# Side-chain requirements at a nanobody interface with a transcriptional regulator

The target is a transcriptional regulator from Gammaproteobacteria.

Target sequence: MMSCEQHDYIEIACLYRYPVRLTLTNGEHIAGVALDTARNDDQEECLKLRIGDEVRLLPLASLACMIAARPNPHFVQVDFD

Starting nanobody, numbered sequentially along the chain: AVQLQASGGGFVQPGGSLRLSCAASGFTFSIALSGWFRQAPGKEREFVSAILVITGVTYYADSVKGRFTISRDNSKNTVYLQMNSLRAEDTATYYCAAVLMGRVLTFGDFDYWGQGTQVTVSS

Structure prediction before any mutation:
Amino acid sequence: MMSCEQHDYIEIACLYRYPVRLTLTNGEHIAGVALDTARNDDQEECLKLRIGDEVRLLPLASLACMIAARPNPHFVQVDFD
Amino acid sequence: AVQLQASGGGFVQPGGSLRLSCAASGFTFSIALSGWFRQAPGKEREFVSAILVITGVTYYADSVKGRFTISRDNSKNTVYLQMNSLRAEDTATYYCAAVLMGRVLTFGDFDYWGQGTQVTVSS
């Protein structure tokens, strides 16, 4: 479902370690620092997000929206749905 | 199309306050992001503040954080910039601007601009 352009913004956020606020397709909200993309045990592409002292892998398919937590030169909001 | 009308500028002493208003008309339901920029004579236009219209998430330039507050009145399709603790470096023409709904919103791609309102901070 994610377009190449939308995926590029995930990669930009990881490259620059941008703090982001994510809304998942199930309605959950998660804030953290974008680190990288990686595959989970089910071979799904995931966003690796640092949340405080923890790291979570969030499947890209589970993302509905990414909002910049601070101003940056690349995006304010990216909708994935 | 969207039309934006900025108002509320004026002369104020350092430490004073002003409230700017940006009234929107036209296809206002399509506005996703509203913001304020400013430009002093001989300088490039700079970002001041923005608000995501639907969620209310706000953004501020570091130079105004803690002193300026952006807000929105949904019933009037109007965005406000409350400017407190004004300093001489805040002297500028202030412009409101808007971005229409889209899959990706950026701070660099404001499509609609109001006419400026002058803010002058001087002893």

All structures and outcomes described here are computed predictions, and none has been measured experimentally.

## The CDR3 backbone pairing

The first trial introduces R103W into the binder's CDR3. Arg103 shares a backbone hydrogen bond with target Asp79 and also bonds to the backbone of target Asp81. The mutation is predicted to lose to the starting design by a wide margin. The variant cannot be placed reliably on the target, so no contacts are available to explain the result, and the starting design remains the current lead.

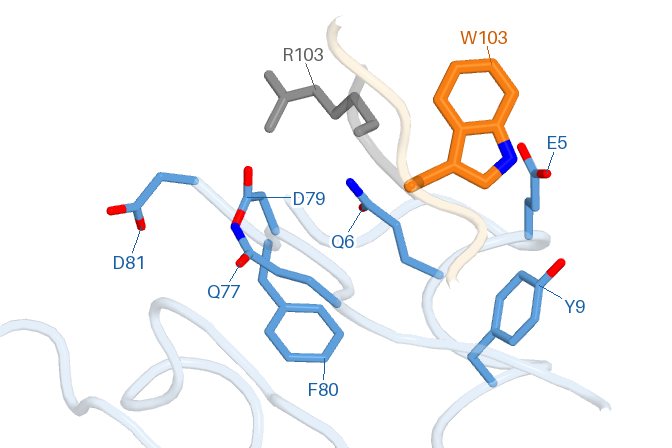
R103W is overlaid on the earlier design's pose near target Glu5, Gln6, Tyr9, Asp79 and Asp81, with the old side chain gray, the new one orange and target residues blue. The close-ups each come from a single predicted structure, whose polar contacts are dashed; the discussion ignores those that don't recur across predictions.

The second trial makes L105I. Binder Leu105 forms backbone hydrogen bonds with Val76 and Gln77 in a target strand and rests against Gln77. In predicted binding, the variant is improved, and it becomes the current lead. Ile105 keeps these interactions and also packs against target Val76. Isoleucine branches at its β-carbon and favors extended backbones, so it may steady the pairing while covering more nonpolar surface.

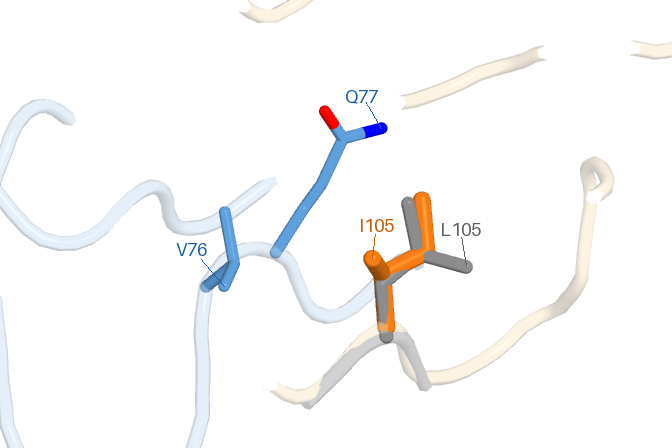
L105I is shown with target Val76 and Gln77.

The third trial applies R103W to the design carrying Ile105, in which Arg103 still bonds to the backbone at target Asp79 and Asp81. This binder is predicted to outbind the current lead, and R103W+L105I is carried forward. Trp103 gives up the Asp81 bond, keeps the Asp79 bond, and lies against target Val78 and the helical residues Glu5, Gln6 and Tyr9. Elsewhere, binder Val104 loses contact with target Val78, and binder Lys65 is no longer near the like charge of target Arg70. The broad indole ring plausibly helps by bridging helix and strand. Because the same mutation fares badly alongside Leu105, its benefit appears to depend on the residue at binder position 105.

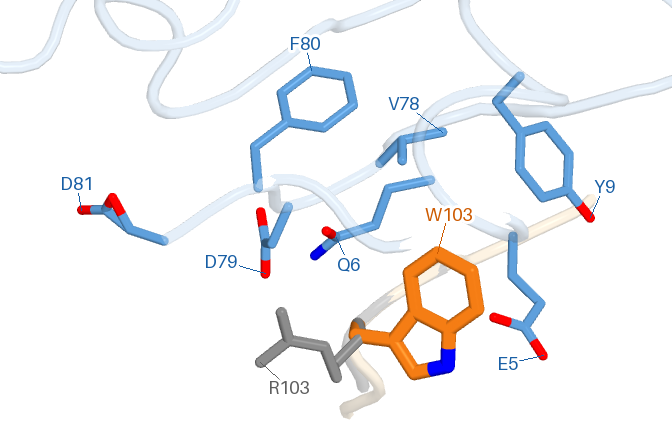
R103W is shown with target Glu5, Gln6, Tyr9, Val78, Asp79 and Asp81.

The fourth trial, I105T, replaces the isoleucine that pairs with and packs against target Val76 and Gln77. The computed outcome is a large loss of binding. No dependable binding arrangement emerges. Threonine is also β-branched but is smaller and polar, which suggests that branching is insufficient without nonpolar bulk.

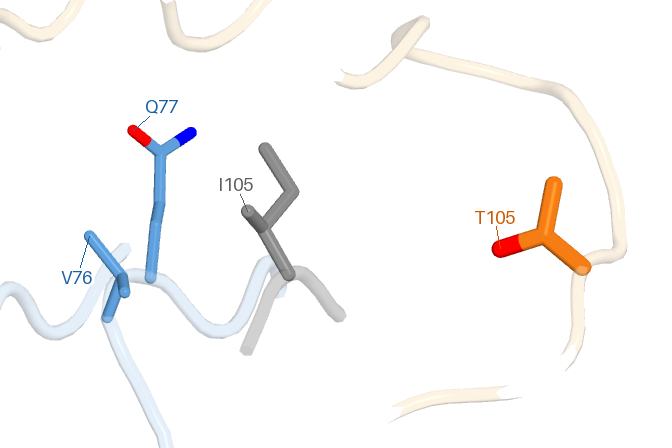
I105T is overlaid on the earlier design's pose beside target Val76 and Gln77.

In the fifth trial, W103K exchanges the ring lying against target Glu5, Gln6, Tyr9 and Val78 for a flexible, positively charged chain. The prediction counts this mutation as a heavy loss against the current lead. Lys103 bonds to the backbone at target Asp79 and Asp81, as arginine does, but makes none of the ring's packing contacts. Binder Val104 regains target Val78, while binder Val57 loses target Ile67. A positive charge seems a poor substitute for aromatic surface, even among these acidic target residues.

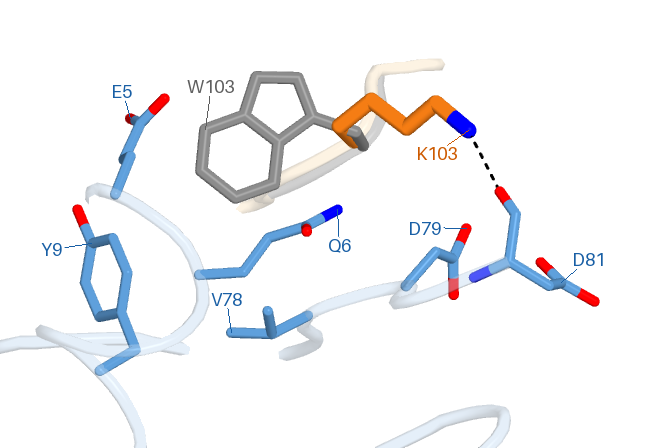
W103K is shown with target Glu5, Gln6, Tyr9, Val78, Asp79 and Asp81.

## Around target Val76 and Val78

The sixth trial makes L33I in CDR1, where binder Leu33 touches target Val76. In modelled binding, the variant is severely impaired. Ile33 still reaches Val76, but binder Ile105 no longer packs against that residue, and binder Val57 loses target Ile67. Since the two isomers are similarly hydrophobic, shape is the likely cause: moving the branch point may shift how the binder sits.

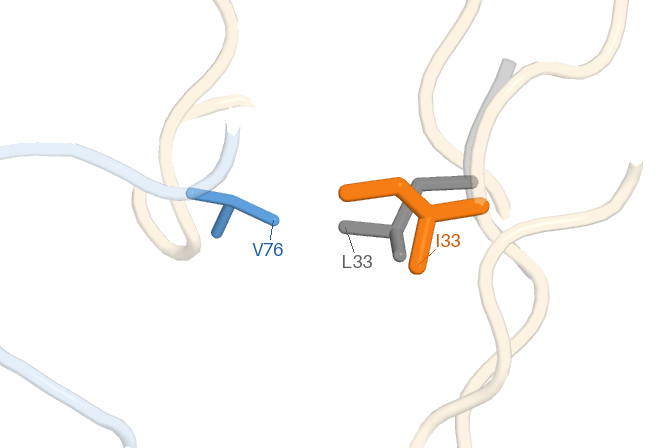
L33I is shown with target Val76.

The seventh trial, L33R, puts a long, charged side chain in place of the same leucine beside target Val76. This binder is expected to fall far short of the current lead. Its position on the target is unresolved, but burying a charge against a valine would probably cost hydration with little in return.

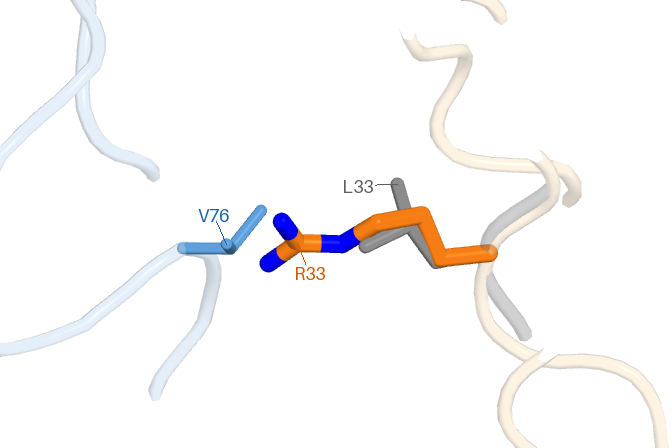
L33R is overlaid on the earlier design's pose beside target Val76.

The eighth trial introduces F107R in CDR3, where the current lead's Phe107 rests on target Pro71 and Val76. The predicted outcome is a steep drop in binding. The variant yields no trustworthy model of the complex. Proline and valine offer nonpolar surfaces well suited to a phenyl ring, and arginine presumably cannot reproduce that fit.

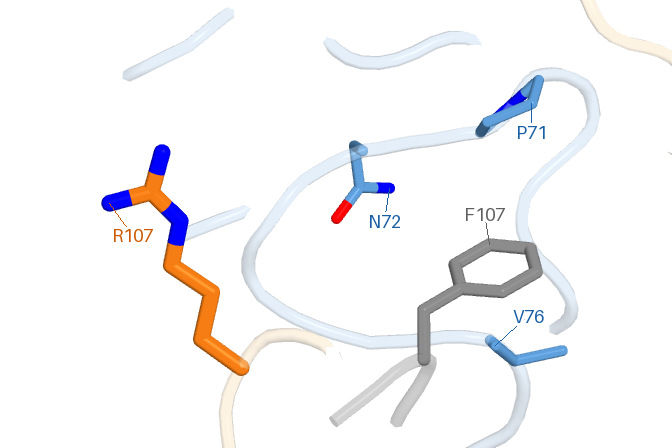
F107R is overlaid on the earlier design's pose near target Pro71, Asn72 and Val76.

In the ninth trial, W103H substitutes a smaller aromatic ring for the one spanning target Glu5, Gln6, Tyr9 and Val78. The mutation is predicted to lose heavily to the current lead. His103 retains only the backbone bond to target Asp79. As with lysine, binder Val104 recovers target Val78 and binder Val57 parts from target Ile67. Aromatic character alone appears insufficient, perhaps because imidazole is too small and polar to join helix and strand.

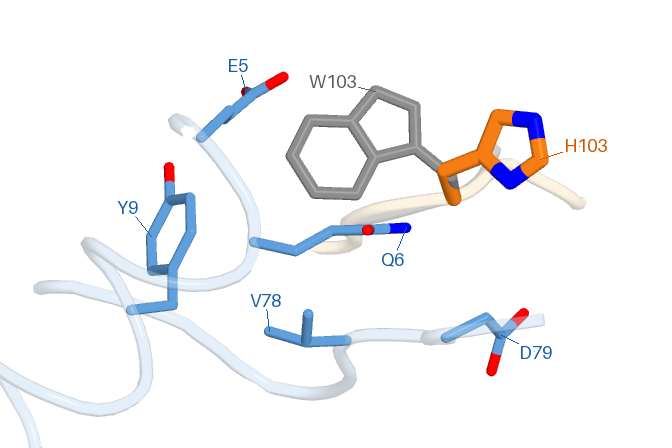
W103H is shown with target Glu5, Gln6, Tyr9, Val78 and Asp79.

The tenth trial, I105M, places an unbranched side chain where binder Ile105 meets target Val76 and Gln77. In computed binding, the variant is greatly impaired. It has no well-defined placement on the target. Methionine is nonpolar without β-branching, whereas threonine is β-branched but polar, so the position seems to favor both properties together. Of the residues tried here alongside binder Trp103, leucine included, only isoleucine supports a confident complex.

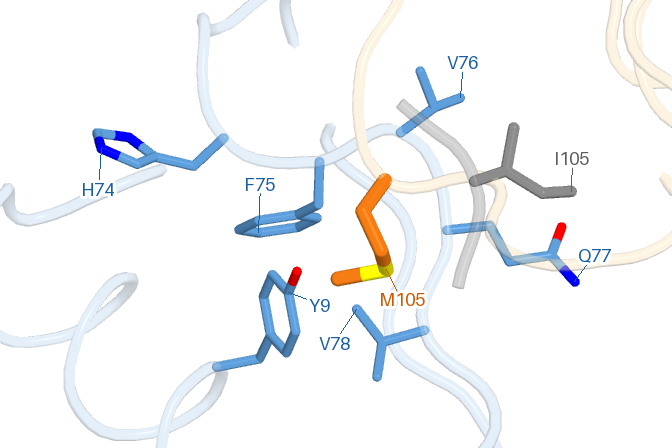
I105M is overlaid on the earlier design's pose near target Tyr9 and His74 through Val78.

The eleventh trial makes L33H, replacing the CDR1 leucine that contacts target Val76 with a polar ring. This binder is predicted to underperform the current lead by a large margin. Its binding geometry is too uncertain to interpret. Taken with the isoleucine and arginine variants, the result suggests that both the shape and the hydrophobicity of leucine matter.

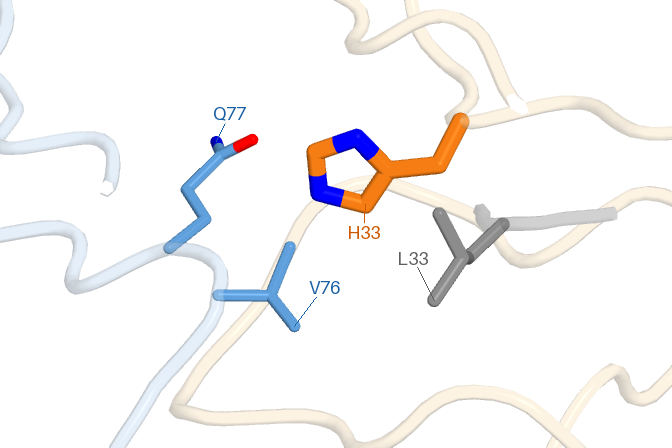
L33H is shown with target Val76 and Gln77.

## The CDR2 edge

The twelfth trial introduces V57Y in CDR2, where binder Val57 lies against Ile67 in a target strand. The mutation is best called neutral for predicted binding, and the current lead keeps its valine. Tyr57 maintains the Ile67 contact, reaches target Arg21 and Ala69, and forms a hydrogen bond to the Ala69 backbone. These added contacts bring no evident advantage, possibly because ordering and desolvating the larger side chain offsets them.

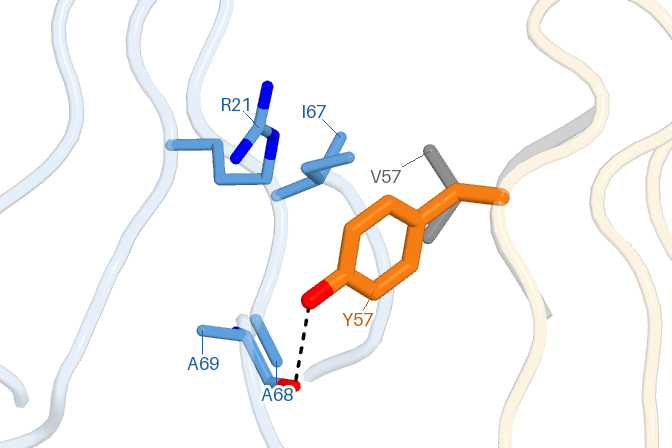
V57Y is shown with target Arg21, Ile67, Ala68 and Ala69.

## CDR3 beside the target's helix and loop

The thirteenth trial, G102S, adds a small side chain at a CDR3 glycine that only grazes target Asp79. In predicted binding, the variant is improved, making G102S+R103W+L105I the current lead. Ser102 likewise makes only marginal contact with Asp79, so its contacts do not explain the gain. One possibility is that serine, being less flexible than glycine, helps hold the loop in its bound shape.

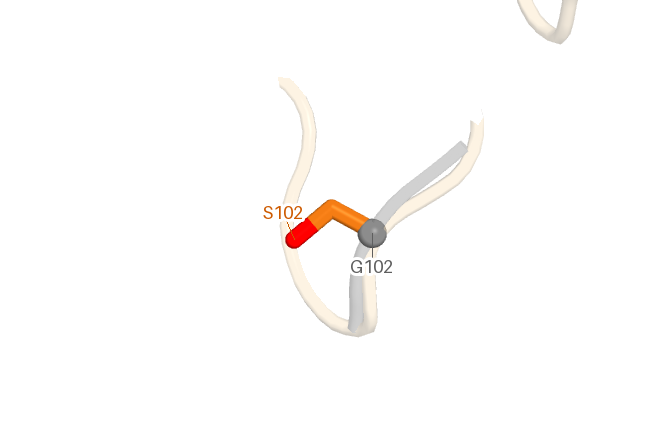
G102S is shown with no target residue close enough to be drawn.

The fourteenth trial repeats W103K with binder Ser102 present, again removing the ring that covers target Glu5, Gln6, Tyr9 and Val78. This binder is expected to underperform the current lead. Lys103 keeps only the backbone bond to target Asp79, and binder Val104 again picks up target Val78. The setback is less severe than in the fifth trial, but lost ring packing remains the likely cause.

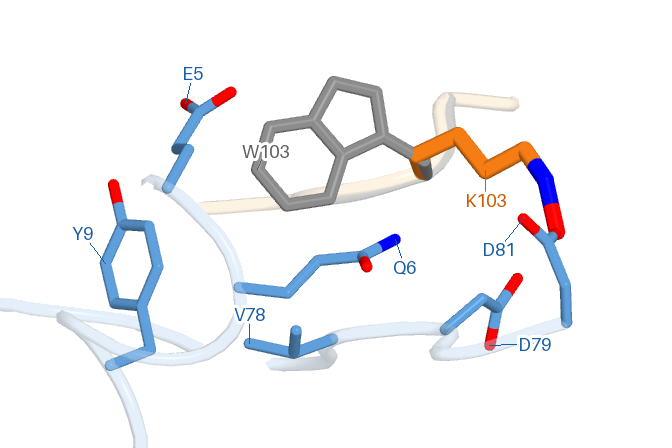
W103K is shown beside target Glu5, Gln6, Tyr9, Val78, Asp79 and Asp81.

In the fifteenth trial, V104M lengthens the binder side chain that touches Tyr9 on the target helix. The modelled outcome is a loss of binding. Met104 still meets Tyr9, but binder Thr106 loses its contact with target Phe75. The compact, β-branched valine may be better at keeping this stretch of CDR3 aligned with the target.

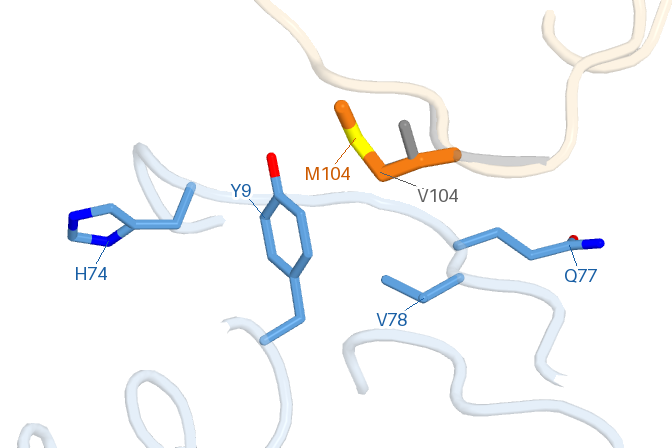
V104M is shown with target Tyr9, His74, Gln77 and Val78.

The sixteenth trial, W103M, puts a flexible nonpolar chain in place of the indole that contacts target Glu5, Gln6, Tyr9 and Val78. The prediction marks this mutation as a major loss. Met103 preserves the backbone bond to target Asp79 and packs against that residue, but it leaves the helix, and binder Val104 takes over the contact with target Val78. Hydrophobicity alone thus seems unable to replace the broad, rigid surface of tryptophan.

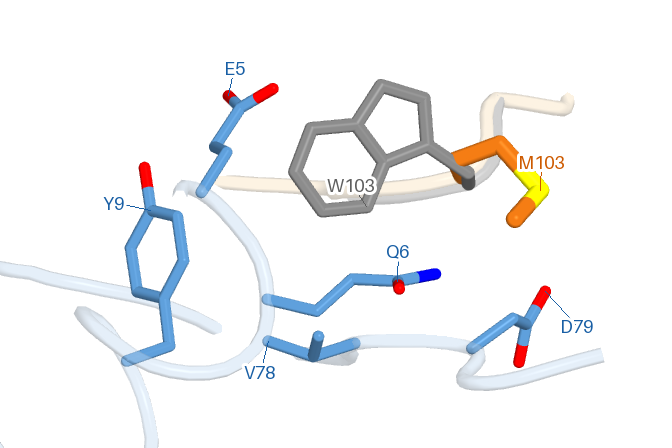
W103M is shown with target Glu5, Gln6, Tyr9, Val78 and Asp79.

The seventeenth trial makes T106E, where binder Thr106 rests against Phe75 in a target loop. In computed binding, the variant is sharply impaired, and the current lead stands. No reliable complex is obtained. Glutamate removes a β-branch and brings a negative charge near an aromatic surface, and either change could be responsible.

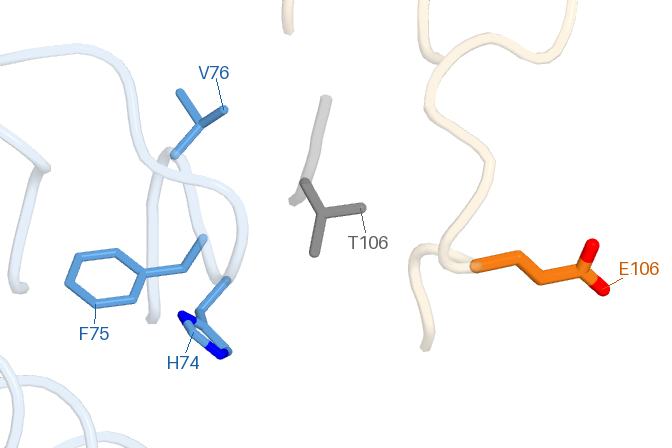
T106E is overlaid on the earlier design's pose near target His74, Phe75 and Val76.

## The interface as a whole

The best design overall is G102S+R103W+L105I. It is predicted to bind far better than the starting nanobody, and its interface is modelled with confidence, although binder Lys65 again lies near the like charge of target Arg70.

Final sequence: AVQLQASGGGFVQPGGSLRLSCAASGFTFSIALSGWFRQAPGKEREFVSAILVITGVTYYADSVKGRFTISRDNSKNTVYLQMNSLRAEDTATYYCAAVLMSWVITFGDFDYWGQGTQVTVSS

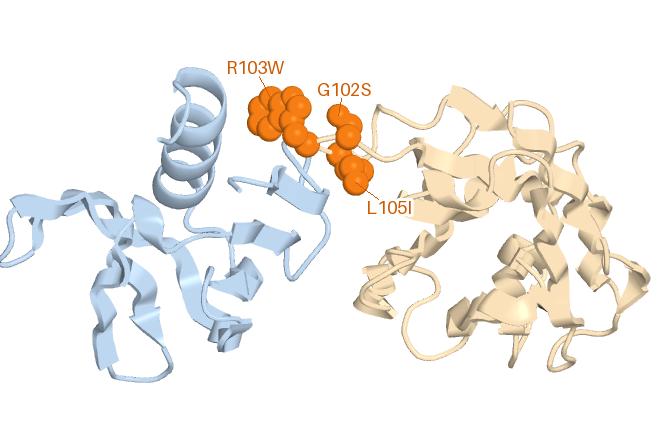
The whole final complex is shown with the target pale blue, the binder pale orange and the side chains that differ from the start as orange spheres.

The predictions favor a binder whose CDR3 backbone pairs with target Val76, Gln77 and Asp79 while closely fitting side chains cover the surrounding surface. Binder position 105 does best with nonpolar, β-branched isoleucine. With that in place, position 103 favors tryptophan, which spans the target's helix and strand. Nearby in the binder, serine is preferred to glycine at 102, valine to methionine at 104, and threonine to glutamate at 106.

Target Val76 is the nonpolar center of the modelled site, surrounded by binder Leu33, Leu52, Tyr59, Ile105 and Phe107. The predictions favor keeping leucine at 33 and the phenyl ring at 107. Binder Tyr59 also bonds to the backbone of target Ala68, but neither it nor Leu52 is varied, so their importance is inferred from contacts alone. Binder position 57 accepts valine and tyrosine about equally.

The predictions disfavor charged or polar replacements for the binder residues around target Val76, smaller substitutes for Trp103, and flexible chains in place of the β-branched residues at binder positions 104 to 106. They also argue against treating leucine and isoleucine as interchangeable, since the same exchange improves predicted binding at position 105 and greatly weakens it at position 33.